Scientist: The target is archaeal ribonuclease P protein component 4: MAKKRITNREARRIAQARMARLLDLAAIEVREGREERSRRYVTLARSIGMRTKTPMLKDRPYCKKCMIALIPGHNCRIRLRSDRVVVHCLSCGSVRRIPYLREKRGEQNGQEKETGTDRKRQRPQANNTHR

The starting nanobody, numbered sequentially along its chain, is: QVQLQESGGGLVQPGGSLRLSCAASGRISRISAGSWFRQAPGKEREFVAVASESGDTIFYADSVQGRFTVSRDDAKNTVYLQMNSLKPEDTAVYYCAILGRDSSGRPVLYWGQGTQVTVSS

Folding the sequences together gives this model.
């Protein structure tokens, strides 16, 4: 009787291969107009990654809000701003800013900051925002 | 005060490969994102690839997926674009765009001058 035993490294390799195929299928489904099937493949790939502690593939992006595979030039738009990459999912309308840079408290400013004064005129505005 | 040195362009036959490099020098403290755009004659500049510092964020335009690889060497403040299986429609001026911070911590977007890539027999 053959023993059924795989190492953690082998299990992770198997998981990566399955996740890559699912994410490639998810992109195909977007191109074929089947958005819900794309979301199901992405969701399954995420489940495999969570169960096997395998990170998602960085070069197979998906929308963090609606779980659809993202294809720049097809269902999403990538733009650069002075302080971030902006990813606009055209399927659900969400906008993600990467890297998400946290602003200092003074720049985040509720009005209760006592910032009602500008001595110098310059407040070069660096937009560093988390979430 | 920040200079981008782009290199690696040129003339190549279809099916060939090129590696573009974009090195940032001067008063820049780190790169938050390195990216590539291209502009063919008579067309608008279009997105090619981006690799950012945070998260799982590597994106490729649909037209280059599987053929191009973007990468970064943060110690050298350099961004690369490996272009394989080149096609005539890849012919364009390729621009490096680096999102970083100057020495004062202000976010700054830098653009290279562009390097010509020509794919023809």
């Amino acid at each position: 009787m053959a023993k059924k035993r795989i190492t953690n490294r082998e299990a992770r390799r198997i998981a990566q291969a399955r996740m890559a195929r699912l994410l490639d299928l998810a992109a195909i489904e977007v191109r074929e107009g089947r958005e819900e099937r794309s979301r199901r493949y992405v969701t399954l790939a995420r489940s495999i990654g969570m169960r096997t502690k395998t990170p998602m593939l960085k070069d197979r992006p998906y929308c963090k809000k609606c779980m659809i595979a993202l294809i720049p030039g097809h269902n999403c738009r990538i733009r650069l701003r002075s302080d971030r990459v902006v990813v606009h999912c055209l399927s659900c309308g969400s906008v993600r800013r990467i890297p998400y840079l946290r602003e200092k408290r003074g720049e985040q400013n509720g009005q209760e900051k006592e910032t009602g004064t500008d001595r110098k005129r310059q407040r070069p505005q660096a937009n560093n925002t988390h979430r | 005060q920040v200079q981008l040195q782009e290199s690696g362009g040129g003339l190549v036959q279809p099916g060939g490969s090129l590696r573009l490099s974009c090195a940032a020098s001067g008063r820049i403290s780190r790169i938050s994102a390195g990216s590539w755009f291209r502009q063919a004659p008579g067309k608008e500049r279009e997105f090619v690839a981006v690799a950012s510092e945070s998260g799982d964020t590597i994106f490729y335009a649909d037209s280059v997926q599987g053929r191009f690889t973007v990468s970064r060497d943060d110690a050298k403040n350099t961004v690369y674009l490996q272009m394989n299986s080149l096609k005539p429609e890849d012919t364009a001026v390729y621009y490096c765009a680096i999102l970083g911070r100057d020495s004062s911590g202000r976010p700054v977007l830098y653009w290279g001058q562009g390097t010509q890539v020509t794919v023809s027999s």

Where does it sit?

Colleague: Against the target's strands and neighboring loops. The binder's CDR2 residue F59 rests on target P61, L70, P72, I78 and V87, D56 pairs with target K64 and R96, and CDR3 reaches target L80, D83 and R84. All structures and outcomes here are model predictions, not measurements.

Scientist: With that as the template, which direction does binding move with L99M and L109H?

Colleague: Nowhere; predicted binding stays about flat. In CDR3, residue 99 trades target D83 and R84 for L80 and Y100, while 109 moves from target L80 to S82. The exchanges may cancel, and the template stays.

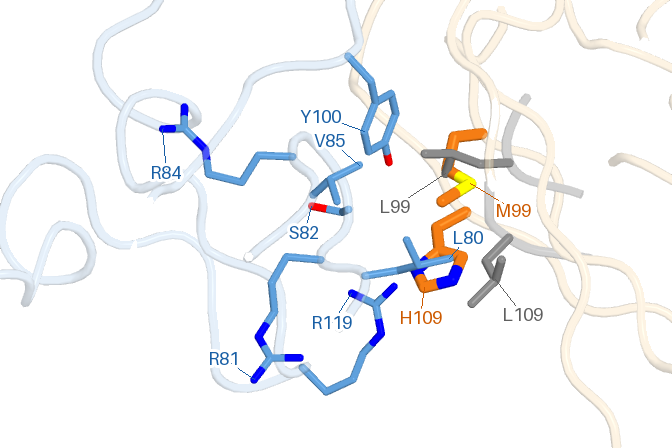
L99M and L109H near target L80, S82 and Y100, with old side chains gray, new ones orange and target residues blue. Throughout, dashed lines are the polar contacts of just the one model drawn; the discussion ignores those that don't recur across predictions.

Scientist: Does L99D with L109D bind better or worse than the template?

Colleague: Far worse, by prediction, with no reliable placement of the binder. Both leucines lay against the target, and putting carboxylates beside its greasy L80 and acidic D83 is plausibly costly.

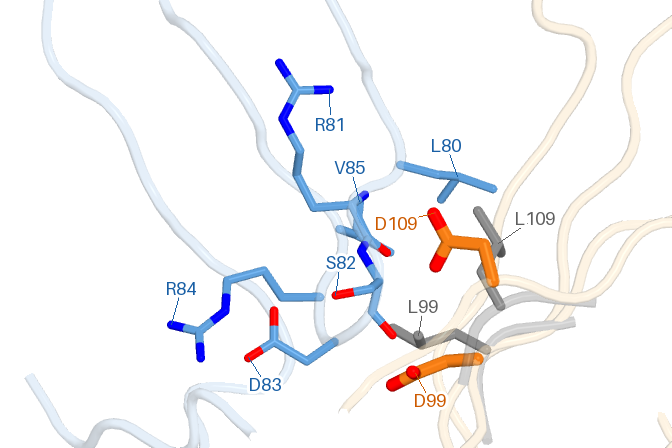
L99D and L109D overlaid on the template's pose, near target L80, D83 and R84.

Scientist: Would I regret ordering S104Y with L109K?

Colleague: Not really; expected binding is about unchanged, so the template stands. CDR3 position 104 makes no lasting contact either way. K109 swaps packing on target L80 for a hydrogen bond to its backbone and contact with S82, apparently an even trade.

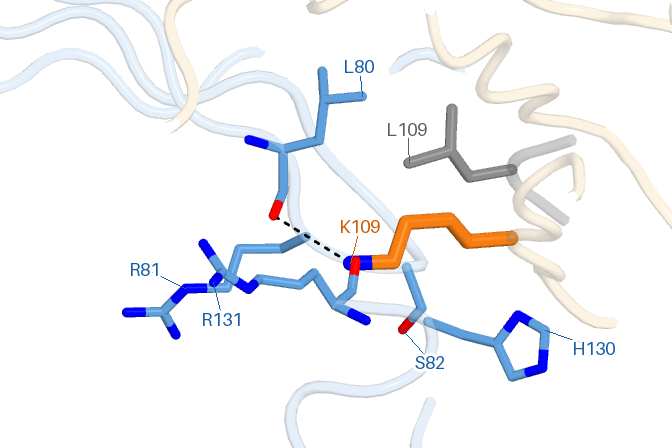
L109K beside target L80, R81 and S82.

Scientist: Which way do F59Y and L99K move binding?

Colleague: Sharply downward in the prediction, which finds no dependable pose. A hydroxyl may be unwelcome in F59's nonpolar patch, or lysine may be repelled by target R84, where L99 sat. Either could be responsible.

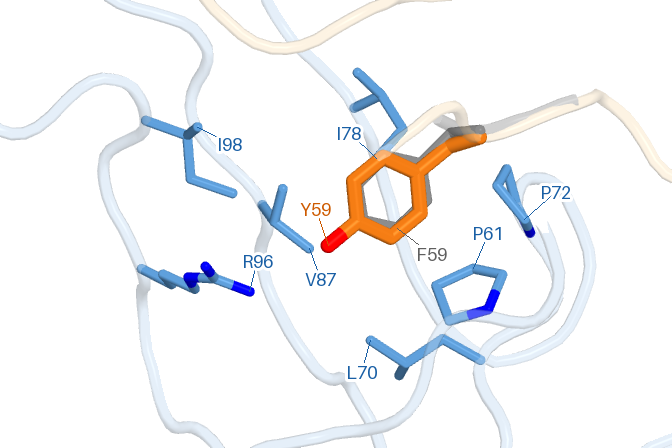
F59Y overlaid on the template's pose, among target P61, L70, P72, I78 and V87.

Scientist: I'm considering G55E with L109F. Better or worse?

Colleague: Better; predicted binding improves, and this becomes the template. CDR2's G55 only grazed target K58, whereas E55 lies against target I98 and hydrogen-bonds to the Y100 backbone. F109 keeps target L80 and adds S82. Both add contact, so either may be helping.

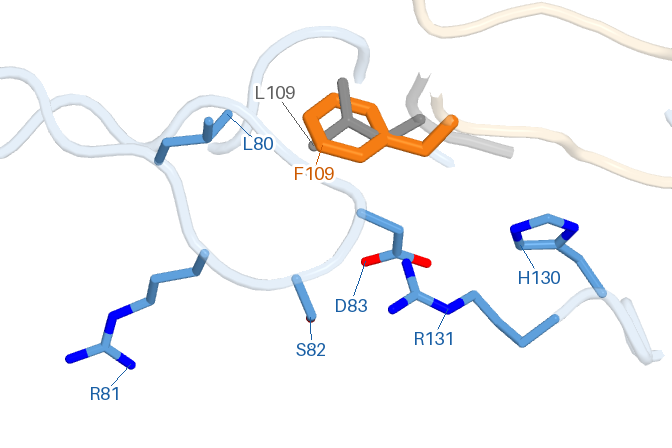
L109F beside target L80, R81 and S82.

Scientist: Are S52D and V108I substitutions I'd regret?

Colleague: No, they improve computed binding, and both carry forward. CDR2 residue 52 goes from brushing target I98 to resting on it, while CDR3 residue 108 still has no stable contact. The binder shifts and E55 gains a salt bridge to target K64, suggesting acids suit this basic area.

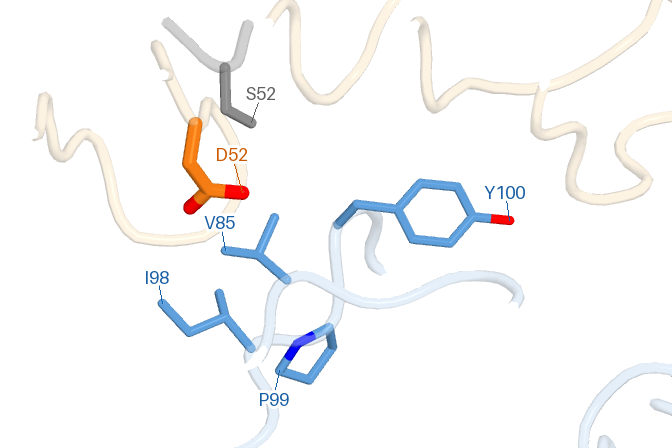
S52D near target V85, I98 and P99.

Scientist: Where does binding go with S54P and T57I?

Colleague: Far downward, as modelled. Both CDR2 residues had only glancing contacts. P54 now lies on target Y100 and I57 remains peripheral, but E55 loses its bridge to target K64. Proline may constrain the loop awkwardly.

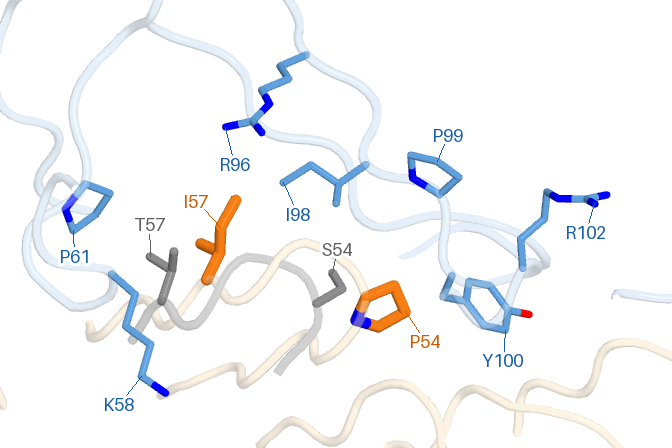
S54P and T57I near target K58, R96, I98 and Y100.

Scientist: Does S32Y with D56T bind better or worse?

Colleague: Much worse, the prediction says. CDR1 residue 32 goes from skimming target L101 to packing on P99, but T56 nearly lets go of target K58, which D56 lay against. E55 also loses its bridges to target K64 and R96, probably outweighing the new contacts.

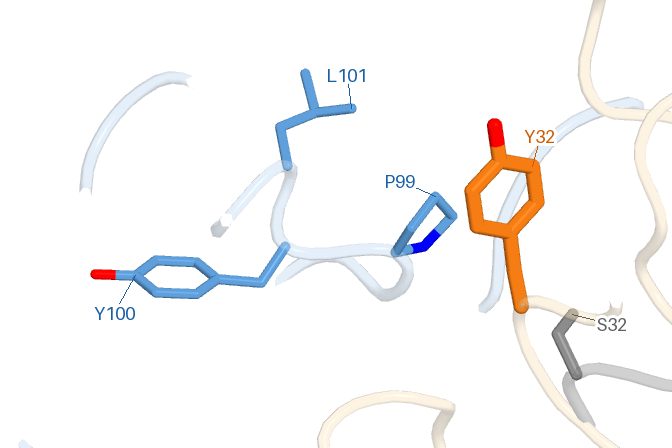
S32Y near target P99, Y100 and L101.

Scientist: Would I regret S54I with D56W?

Colleague: Probably; predicted binding gets worse. I54 makes firmer contact with target P99 than serine did, and W56 still lies on target K58. The contacts don't explain the drop, though removing an acid beside a lysine might.

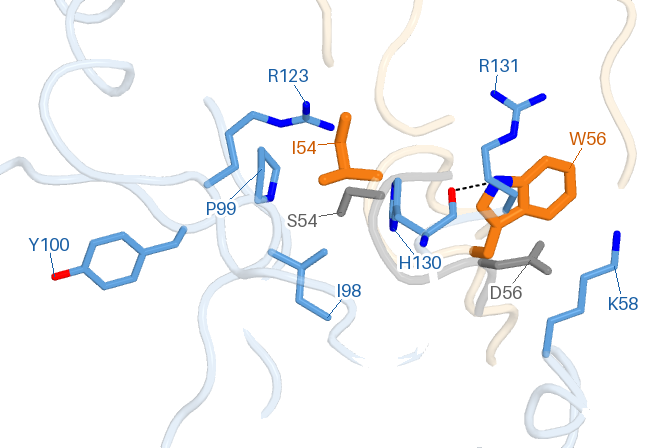
S54I and D56W near target K58, I98 and P99.

Scientist: Which direction with G34P and G100A?

Colleague: Upward in the model, making this mutant the template. Neither glycine had a lasting contact; P34 in CDR1 still has none, and A100 in CDR3 just brushes target Y100. Replacing glycines may stiffen the loops. In the shifted pose, binder R30 and R101 engage target Y100, and S54 hydrogen-bonds to target R96.

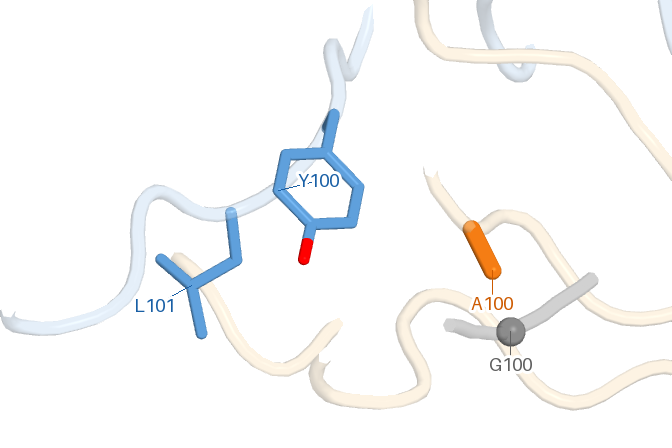
G100A near target Y100 and L101.

Scientist: Is S54P with R101L better or worse than that template?

Colleague: Predicted binding is far worse. P54 cannot make serine's hydrogen bond to target R96. The binder docks differently, with CDR3 residue 101 leaving target Y100 for P61, L70, I78 and V87, the patch F59 occupied. An exposed leucine may invite a competing, poorer fit.

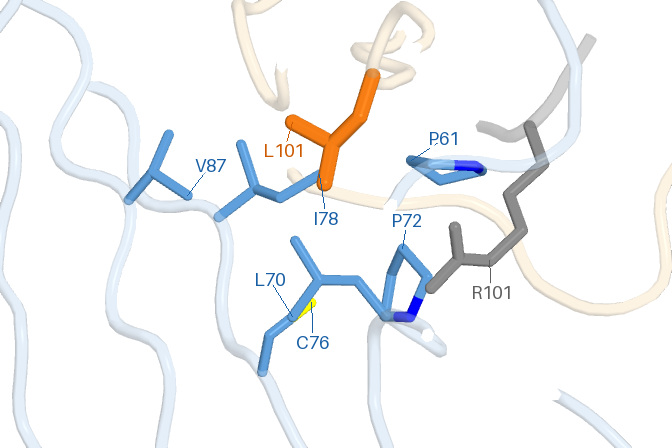
R101L with the old binder overlaid on the new pose, near target P61, L70, I78 and V87.

Scientist: Is E55W with F59V an order I'd regret?

Colleague: Probably; expected binding falls steeply. W55 contacts target V87 and I98 but forfeits the bridges to K64 and R96, and V59 keeps only target P72 from the ring's patch. Binder D52 and S54 lose target R96 too. Charge pairing and hydrophobic coverage both appear to suffer.

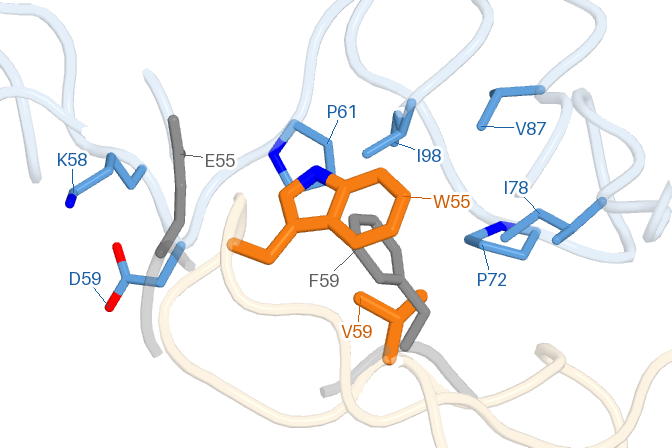
E55W and F59V with the old binder overlaid on the new pose, near target P72, V87 and I98.

Scientist: How does binding move with T57I and F59I?

Colleague: Downward, by prediction. Residue 57 leaves target P61 for V85 and I98. I59 holds target P61, P72 and I78 but misses L70 and V87, so it may be too small to replace the ring. D52 and S54 again lose target R96.

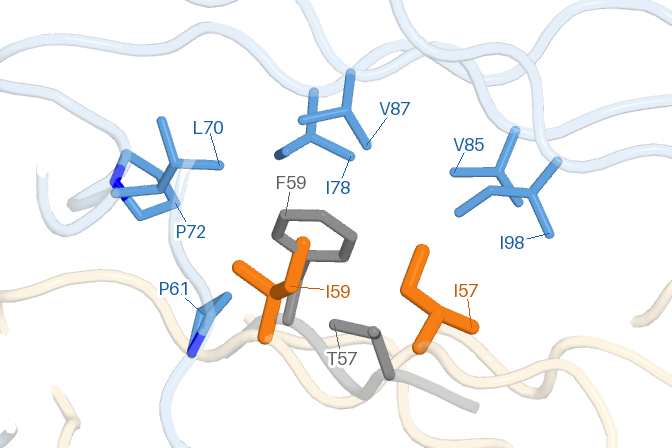
F59I and T57I among target P61, P72, I78, V85 and I98.

Scientist: Should S35Y with F109Y bind better or worse?

Colleague: Better; modelled binding improves, and it becomes the template. In CDR1, S35 scarcely reached target L80, while Y35 covers L80 and V85. Y109 keeps F109's backbone hydrogen bond with target S82 and its packing on L80, R84 and V85, exchanging R81 for S82 and D83. The rings plausibly share this partly nonpolar surface.

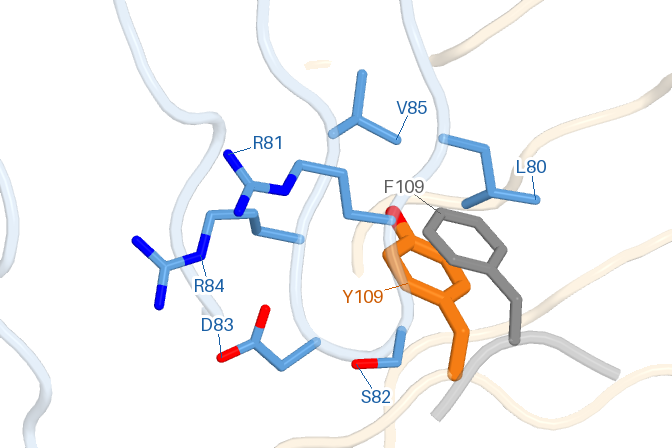
F109Y beside target L80, S82, D83, R84 and V85.

Scientist: Would I regret S54E with Y109W?

Colleague: Probably; predicted binding is much worse, although E54 turns serine's hydrogen bond with target R96 into a salt bridge. W109 bonds to the target's R81 backbone but loses the S82 backbone bond and packing on D83 and R84. Binder V50 also leaves target I78. Tryptophan may be too bulky, though E54 could share the blame.

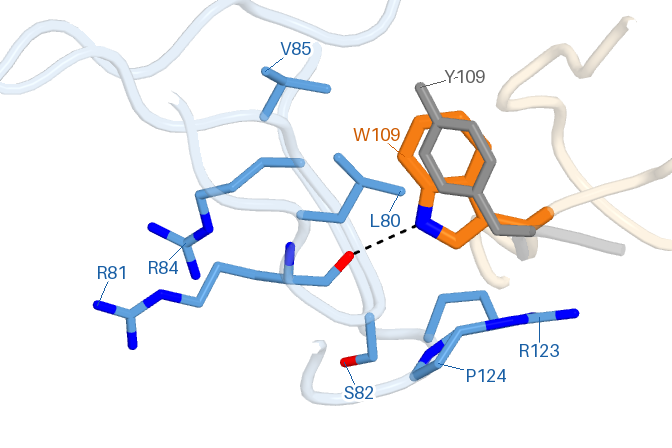
Y109W beside target L80, R81, S82, R84 and V85.

Scientist: Which design is best overall?

Colleague: The one carrying G34P, S35Y, S52D, G55E, G100A, V108I and L109Y, with a confidently modelled interface and far better predicted binding than the start: QVQLQESGGGLVQPGGSLRLSCAASGRISRISAPYWFRQAPGKEREFVAVADESEDTIFYADSVQGRFTVSRDDAKNTVYLQMNSLKPEDTAVYYCAILARDSSGRPIYYWGQGTQVTVSS

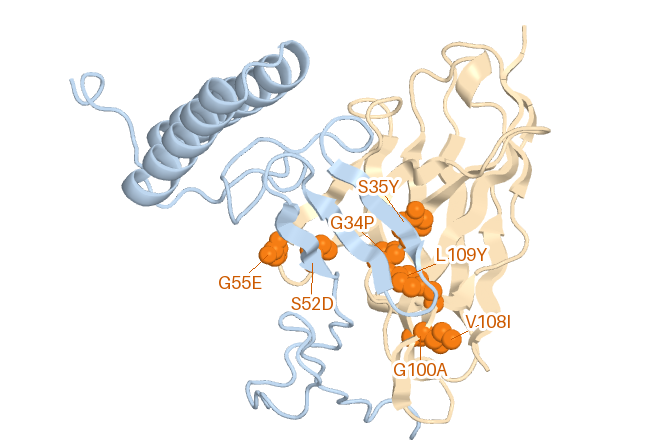
The final complex, with the target pale blue, the binder pale orange and side chains differing from the start as orange spheres.

Scientist: So what does this target want?

Colleague: The predictions favor phenylalanine at binder position 59, covering target P61, P72, I78 and V87, and tyrosines at 35 and 109, over target L80 and V85. They favor acids at 52, 55 and 56, facing target R96, K64 and K58, with a small polar serine at 54. Proline at 34 and alanine at 100 may help by steadying the loops, while L99 and R101 lie against target Y100.

They disfavor mutants that replace F59 or S54, remove those acids, put a charge at 99 or leucine at 101, or place aspartate or tryptophan at 109. Every substitution came with a partner, so each individual preference remains an inference.